The binder, a nanobody, covered a largely helical surface of an EAL domain-containing protein from Mesorhizobium, where hydrophobic side chains lie among acidic ones beside a short loop. All structures and binding changes described here were computed, not observed.

Target: MGVQAPVRHLENVAEELVREAFRGSQLGYIVSIKATIAVVRELGPDLSVTDCELVGMIVELATHEGLFIAFDVSES

Starting nanobody: EVQLVESGGGLVQPGGSLRLSCTTSTSFFNVVLMGWYRQAPGKQRELVASILSSGTTNYADSMKGRFTISRDNARNTVFLEMNNLTTEDTAVYYCNAKVFIAPGQFSSYWGQGTQVTVSS

Co-folded model of the target and the binder:
């Protein structure tokens, strides 16, 4: 009984929100992963995507847009 | 400052319909996301529906199929059409806008709310 993972149409909404979080960024601009996740969660508070999935989208889309990434890992 | 003006609330019988409107004082070009939220007495505010500048919509699971969000970019207005209303839909409905300020900076603006009461 092989039911595969659901179609990932929810990633389209999350990807659009990541792109909106990058809005107005110029080539070579530095984006914070932590800050971008916070913006995406504020814009779409009911998204079911995980933070890990968002990190992947942020890295891919930032690279595609020519943006640099600040990897701000949580440290206490 | 962005101002949101809500309208369309009121008293309606179970099974009835209402259409809420929310007009912004700024061009929709700067509005990234519009959303409708609601808060019933004694409950936390919850998302009902949202719509991106692209037109992509998102609905809370409990609203699916009964509520429709849409936008009119020429009038800077978002609508919420609510159908098959029940008493559990009674709440204050709030319009929310996420507005682009600068790269990495967004501001959130709320309307004052419009009361929807579903009662026989």
């Amino acid at each position: 009984m092989g039911v595969q993972a659901p179609v990932r149409h929810l990633e389209n909404v999350a990807e659009e929100l990541v792109r909106e979080a990058f809005r107005g960024s110029q080539l070579g601009y530095i984006v914070s992963i932590k800050a971008t996740i916070a913006v995406v969660r504020e814009l779409g508070p009911d998204l079911s995507v995980t933070d890990c999935e968002l990190v992947g989208m942020i890295v891919e889309l930032a690279t595609h847009e020519g943006l640099f990434i600040a990897f701000d890992v949580s440290e206490s | 400052e962005v101002q949101l003006v809500e309208s369309g609330g009121g008293l309606v019988q179970p099974g009835g319909s209402l259409r809420l409107s929310c007009t912004t004082s700024t061009s929709f070009f700067n509005v990234v996301l519009m959303g409708w939220y609601r808060q019933a007495p004694g409950k936390q505010r919850e998302l009902v529906a949202s719509i991106l500048s692209s037109g992509t919509t998102n609905y809370a699971d409990s609203m699916k199929g009964r509520f429709t969000i849409s936008r009119d970019n020429a009038r800077n207005t978002v609508f919420l059409e609510m159908n098959n209303l029940t008493t559990e839909d009674t709440a204050v409905y709030y319009c929310n806008a996420k507005v682009f300020i600068a790269p990495g900076q967004f501001s959130s603006y709320w309307g004052q709310g419009t009361q929807v009461t579903v009662s026989s």

Numbering runs sequentially along each chain, without an antibody scheme. Mutations are always in the nanobody, and the working design is the best so far.

## Trial 1

L52Y+F100E versus the starting design: predicted advantage to the starting design. Leu52 in CDR2 had rested against the target's Glu16 and Leu17, and Phe100 in CDR3 against its Arg23. The variant had no reliable pose to explain the loss.

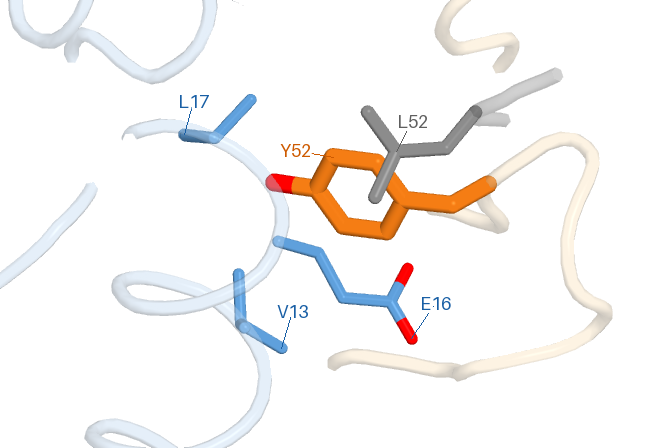
L52Y beside target Val13, Glu16 and Leu17, with the old side chain gray, the new orange and the target blue. Only one of the repeated predictions is pictured each time, with dashes for its possible hydrogen bonds; the description keeps to bonds found in a majority of the models.

## Trial 2

The predicted affinity of T57V+N58Y, set against the working design, came out ahead. Neither CDR2 position had held a steady contact. Now Val57's backbone hydrogen-bonded to target His9, while Tyr58 lay against target Leu10 and Asp46 and bonded to the latter's backbone. The pair probably helped by widening the interface, and both were kept.

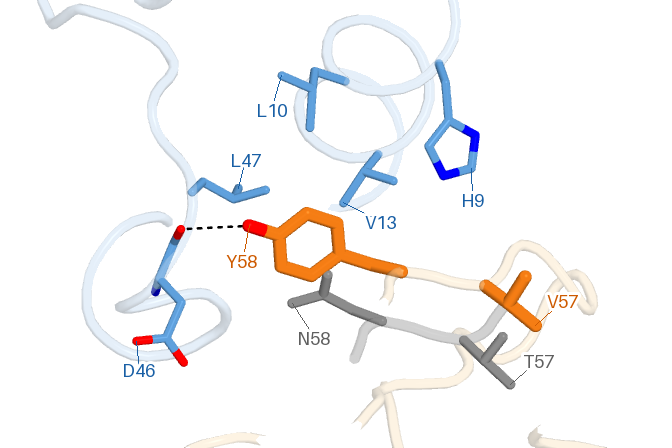
N58Y and T57V with target His9, Leu10 and Asp46.

## Trial 3

The F29Y+S54D+K98G variant's predicted affinity fell sharply. Phe29 in CDR1 had grazed target Arg23, Ser54 had hydrogen-bonded to Glu16, and Lys98 in CDR3 had leaned on Glu42 and Leu43. No dependable pose emerged, although an acid beside Glu16 and a missing lysine side chain were plausible liabilities.

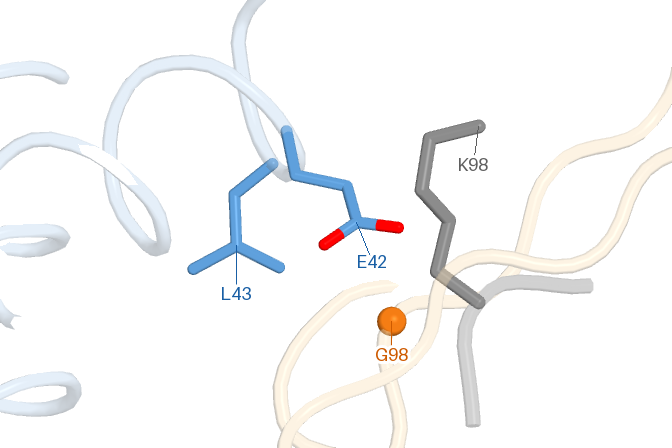
K98G near target Glu42 and Leu43.

## Trial 4

V32S versus the working design: predicted advantage to the working design. Val32 in CDR1 had packed against target Glu20; the smaller, polar serine only brushed Glu20 and Arg23. The nanobody shifted, losing hydrogen bonds to Glu16 and His9 and bringing its Asp61 near the like-charged target Asp46. Valine apparently helped seat the binder.

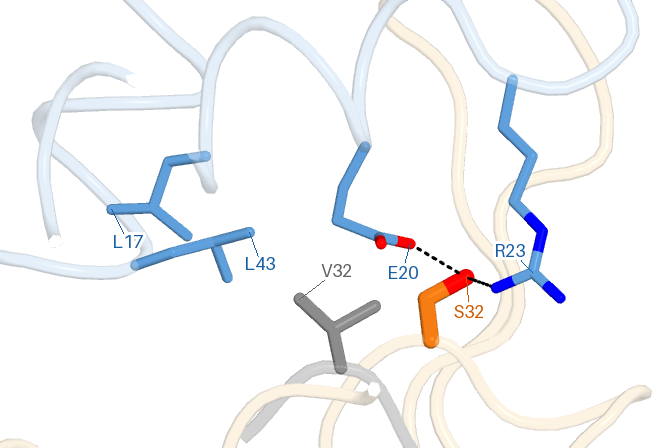
V32S with target Glu20 and Arg23.

## Trial 5

Set against the working design, L33V came out ahead in predicted affinity. Leu33 in CDR1 had pressed on target Leu43, whereas valine only skimmed Leu17 and Leu43. Meanwhile, Tyr58 gained a hydrogen bond to the backbone of target Pro45, so the shorter side chain may have let the binder settle better. Val33 was carried forward.

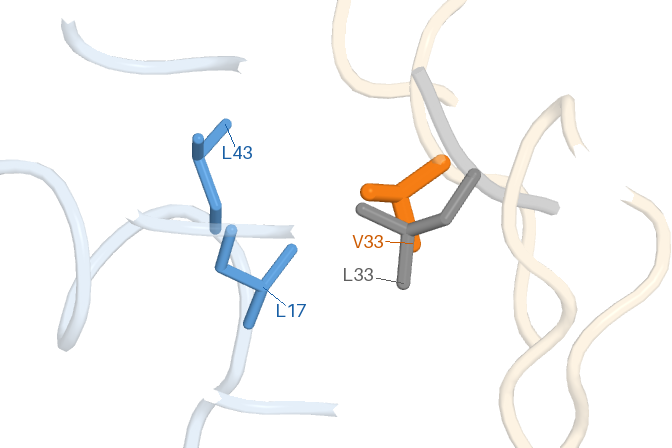
L33V with target Leu17 and Leu43.

## Trial 6

With L52F+Y58D+F100M, predicted affinity dropped steeply. The mutations replaced Leu52's contacts with target Val13, Glu16 and Leu17, Tyr58's with Val13, Leu47 and Pro45, and Phe100's with Arg23. Without a credible pose, the loss could not be apportioned.

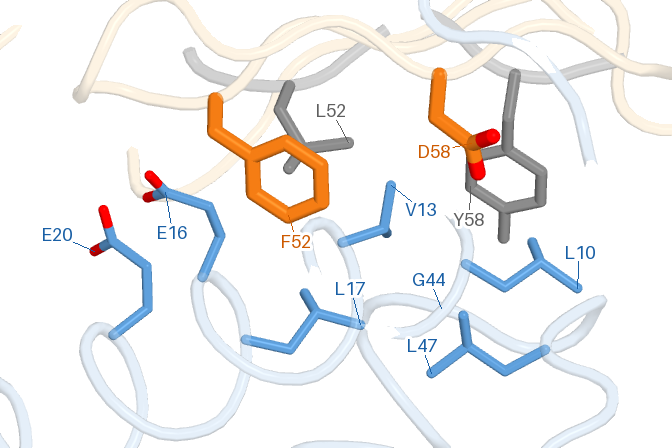
Y58D and L52F near target Val13, Leu17 and Leu47.

## Trial 7

Y58N+F100R versus the working design: a large predicted advantage to the working design. Arg100 stayed against target Arg23, despite their like charges, and formed a salt bridge with Glu20. Asn58, however, made no steady contact, and Leu52 lost target Val13. The new bridge apparently could not offset the missing tyrosine.

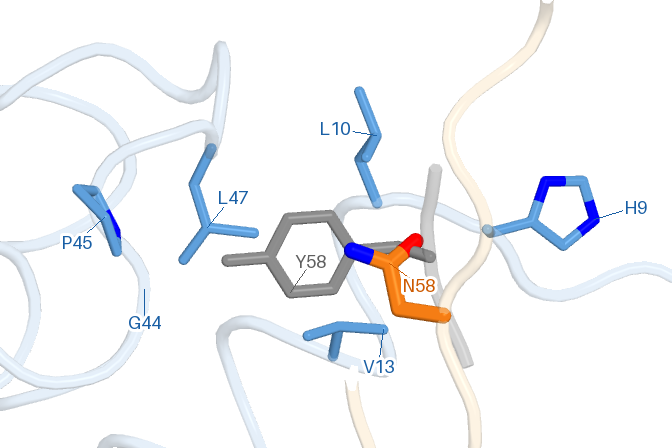
Y58N with target Val13, Pro45 and Leu47.

## Trial 8

The predicted affinity of Y58D+F100R+F106H came out behind the working design's. Asp58 kept only target Val13, while Arg100 again bridged to Glu20. Phe106 in CDR3 had covered target Ala21, Val39 and Leu43; histidine kept Leu43 and hydrogen-bonded to Glu20. This was the mildest setback among variants losing Tyr58, hinting at compensation around Glu20.

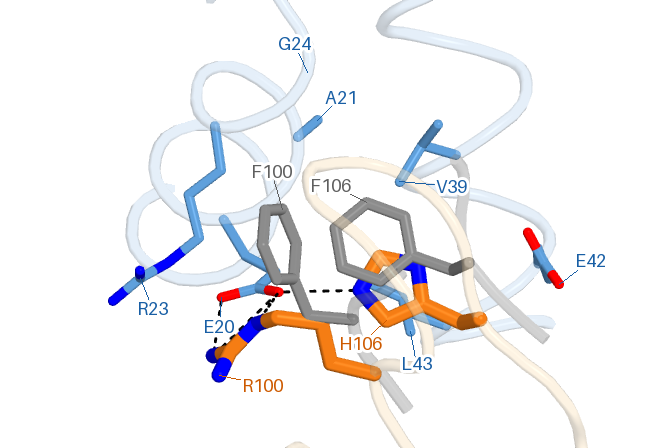
F106H and F100R with target Glu20, Arg23 and Leu43.

## Trial 9

The V32P variant's predicted affinity decreased greatly. Valine's contact with target Glu20 gave way to no trustworthy pose. Proline restricts the backbone and lacks an amide hydrogen, so it may have distorted CDR1.

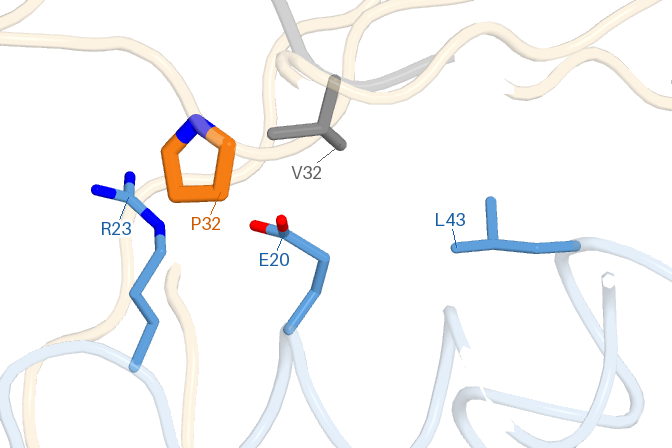
V32P near target Glu20 and Arg23.

## Trial 10

V32A+M34T+V57T versus the working design: predicted advantage to the working design. Ala32 lost target Glu20, Thr57 lost the backbone bond to His9, and position 34 made no steady contact before or after. As with Ser32, the pose shifted, this time breaking bonds to target Glu16 and Pro45.

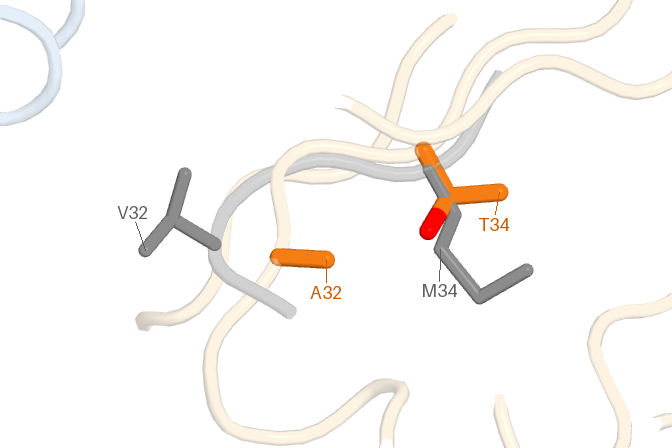
V32A and M34T, with the old binder laid onto the new pose and no target residue close enough to draw.

## Trial 11

Set against the working design, L52V+V57L+F106Y came out far behind in predicted affinity. Val52 reached only Leu17 of its three target partners, and Leu57 lost the His9 bond. Tyr106 bonded to Glu20's backbone but left Ala21, and the bond from Tyr58 to target Pro45 disappeared. CDR2's loosened hold was a likely contributor.

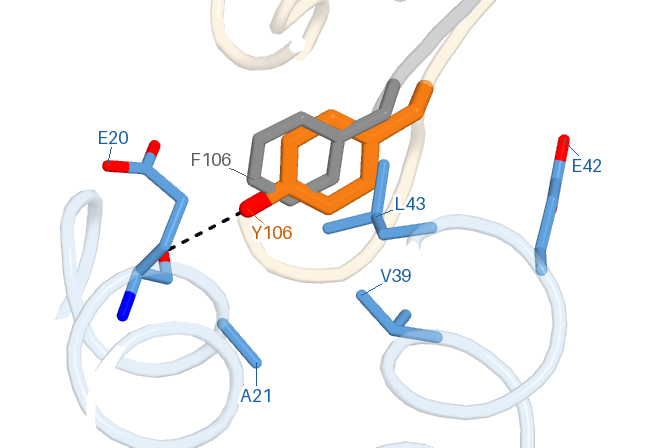
F106Y with target Glu20, Val39 and Leu43.

## Trial 12

The V32A+Y58D variant's predicted affinity fell heavily. It gave up both the valine against target Glu20 and the ring against Val13 and Leu47. No convincing pose was found, leaving each mutation's share unknown.

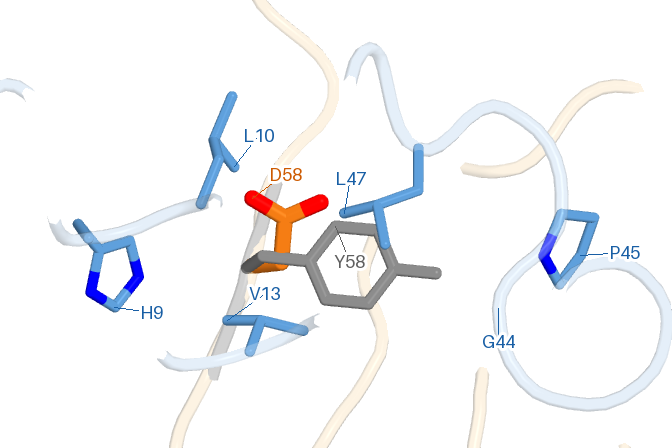
Y58D near target Val13, Pro45 and Leu47, with the variant laid onto the earlier design's pose.

## Trial 13

L52Y+F100I versus the working design: a wide predicted advantage to the working design. Tyr52 kept target Val13 and Leu17 and hydrogen-bonded to Asp46, while Ile100 lay on Glu20 instead of Arg23. Tyr58 lost both Val13 and its Pro45 bond, suggesting that the larger residue 52 had disturbed its neighbor.

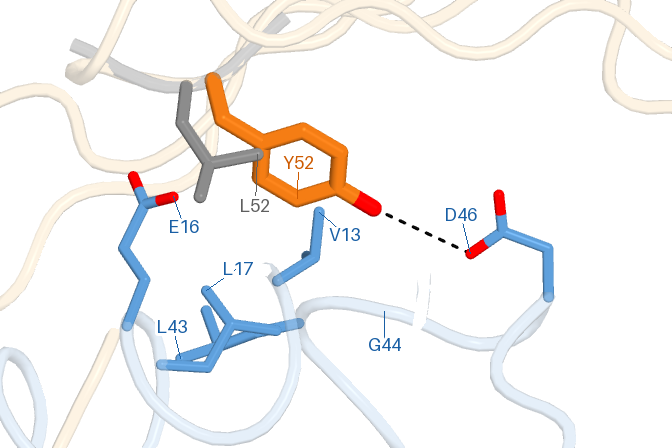
L52Y with target Val13, Leu17 and Asp46.

## Trial 14

The predicted affinity of V32T+L52I came out far behind the working design's. Thr32 traded target Glu20 for Arg23, and Ile52 left Val13 and Leu17 to lie on Glu16 and Glu20. The pose shifted, and Tyr58's bond to Pro45 broke. Preserving size was seemingly insufficient when polarity and branching changed.

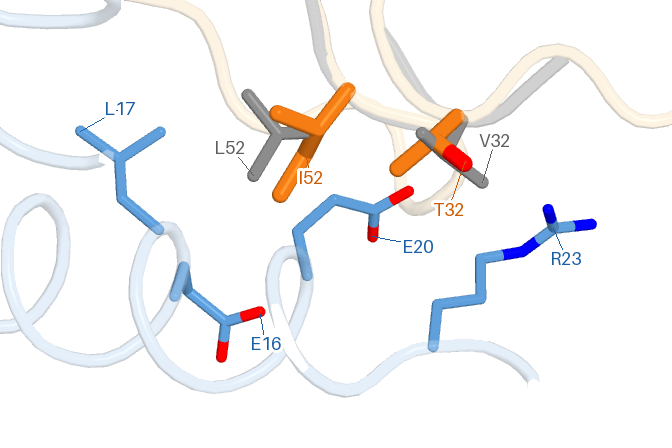
L52I and V32T near target Leu17, Glu20 and Arg23, with the old binder laid onto the new pose.

## Trial 15

With F106H alone, predicted affinity decreased sharply. Where phenylalanine had covered target Ala21, Val39 and Leu43, histidine merely grazed Val39 and Glu42. The Glu20 bond it had formed alongside Arg100 was absent, so hydrophobic contact was apparently surrendered for nothing.

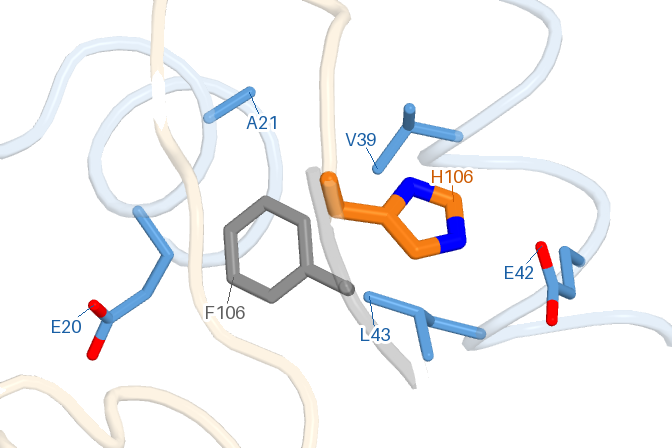
F106H with target Ala21, Val39, Glu42 and Leu43.

## Trial 16

L52M+F106Y versus the working design: a large predicted advantage to the working design. Met52 retained all three of leucine's partners. Tyr106 bonded to target Glu20's backbone but lost Ala21 and Leu43, and Tyr58's bond to Pro45 vanished again. The added hydrogen bond seemed a poor exchange.

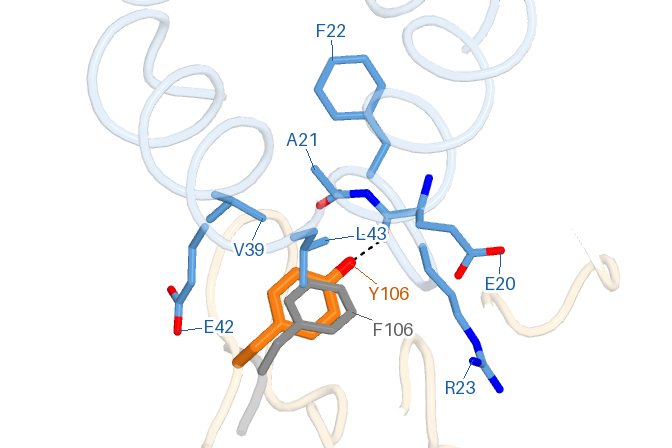
F106Y with target Glu20, Ala21, Val39 and Leu43.

## Trial 17

The predicted affinity of T56L+F100R+F106H, set against the working design, came out ahead. Leu56 in CDR2 exchanged threonine's hydrogen bond to target Glu16 for packing on His9, Asn12 and Val13, while Ser53 and Ser54 gained bonds to Glu16. Arg100 formed its salt bridge with Glu20, and His106 hydrogen-bonded to the same glutamate while touching Leu43. Histidine's role thus appeared to depend on Arg100, although no mutation could be credited singly. All three were kept.

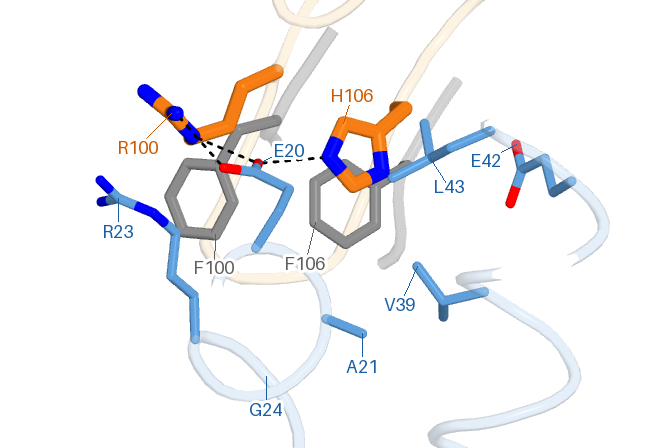
F106H and F100R with target Glu20, Arg23 and Leu43.

## What the target favors

The best design carried L33V+T56L+T57V+N58Y+F100R+F106H. It was predicted to bind far better than the start, with moderate confidence in its modelled interface.

Final nanobody: EVQLVESGGGLVQPGGSLRLSCTTSTSFFNVVVMGWYRQAPGKQRELVASILSSGLVYYADSMKGRFTISRDNARNTVFLEMNNLTTEDTAVYYCNAKVRIAPGQHSSYWGQGTQVTVSS

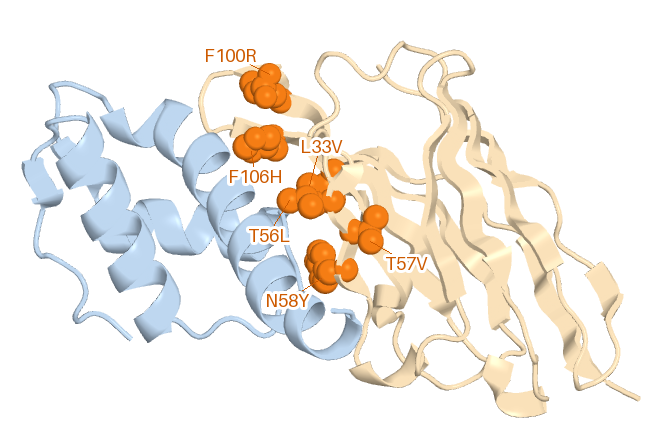
The final complex, with the target pale blue, the binder pale orange and changed side chains as orange spheres.

The predictions favored a largely hydrophobic CDR2: Leu52 on target Val13 and Leu17, Leu56 and Val57 by His9, and Tyr58 reaching from Val13 to the Pro45 backbone, with Ser53 and Ser54 donating hydrogen bonds to Glu16. In CDR1 they favored valine at both 32 and 33. In CDR3, Lys98 lay against target Glu42 and Leu43, and Arg100 and His106 together engaged Glu20.

The predictions argued against small, polar or proline replacements for Val32, and against histidine at 106 as a lone change. Every variant that replaced Leu52 or Tyr58, or put tyrosine at 106, also fared worse, though always alongside other mutations. On this surface, new polar bonds seemed worthwhile only when CDR2 kept its hold.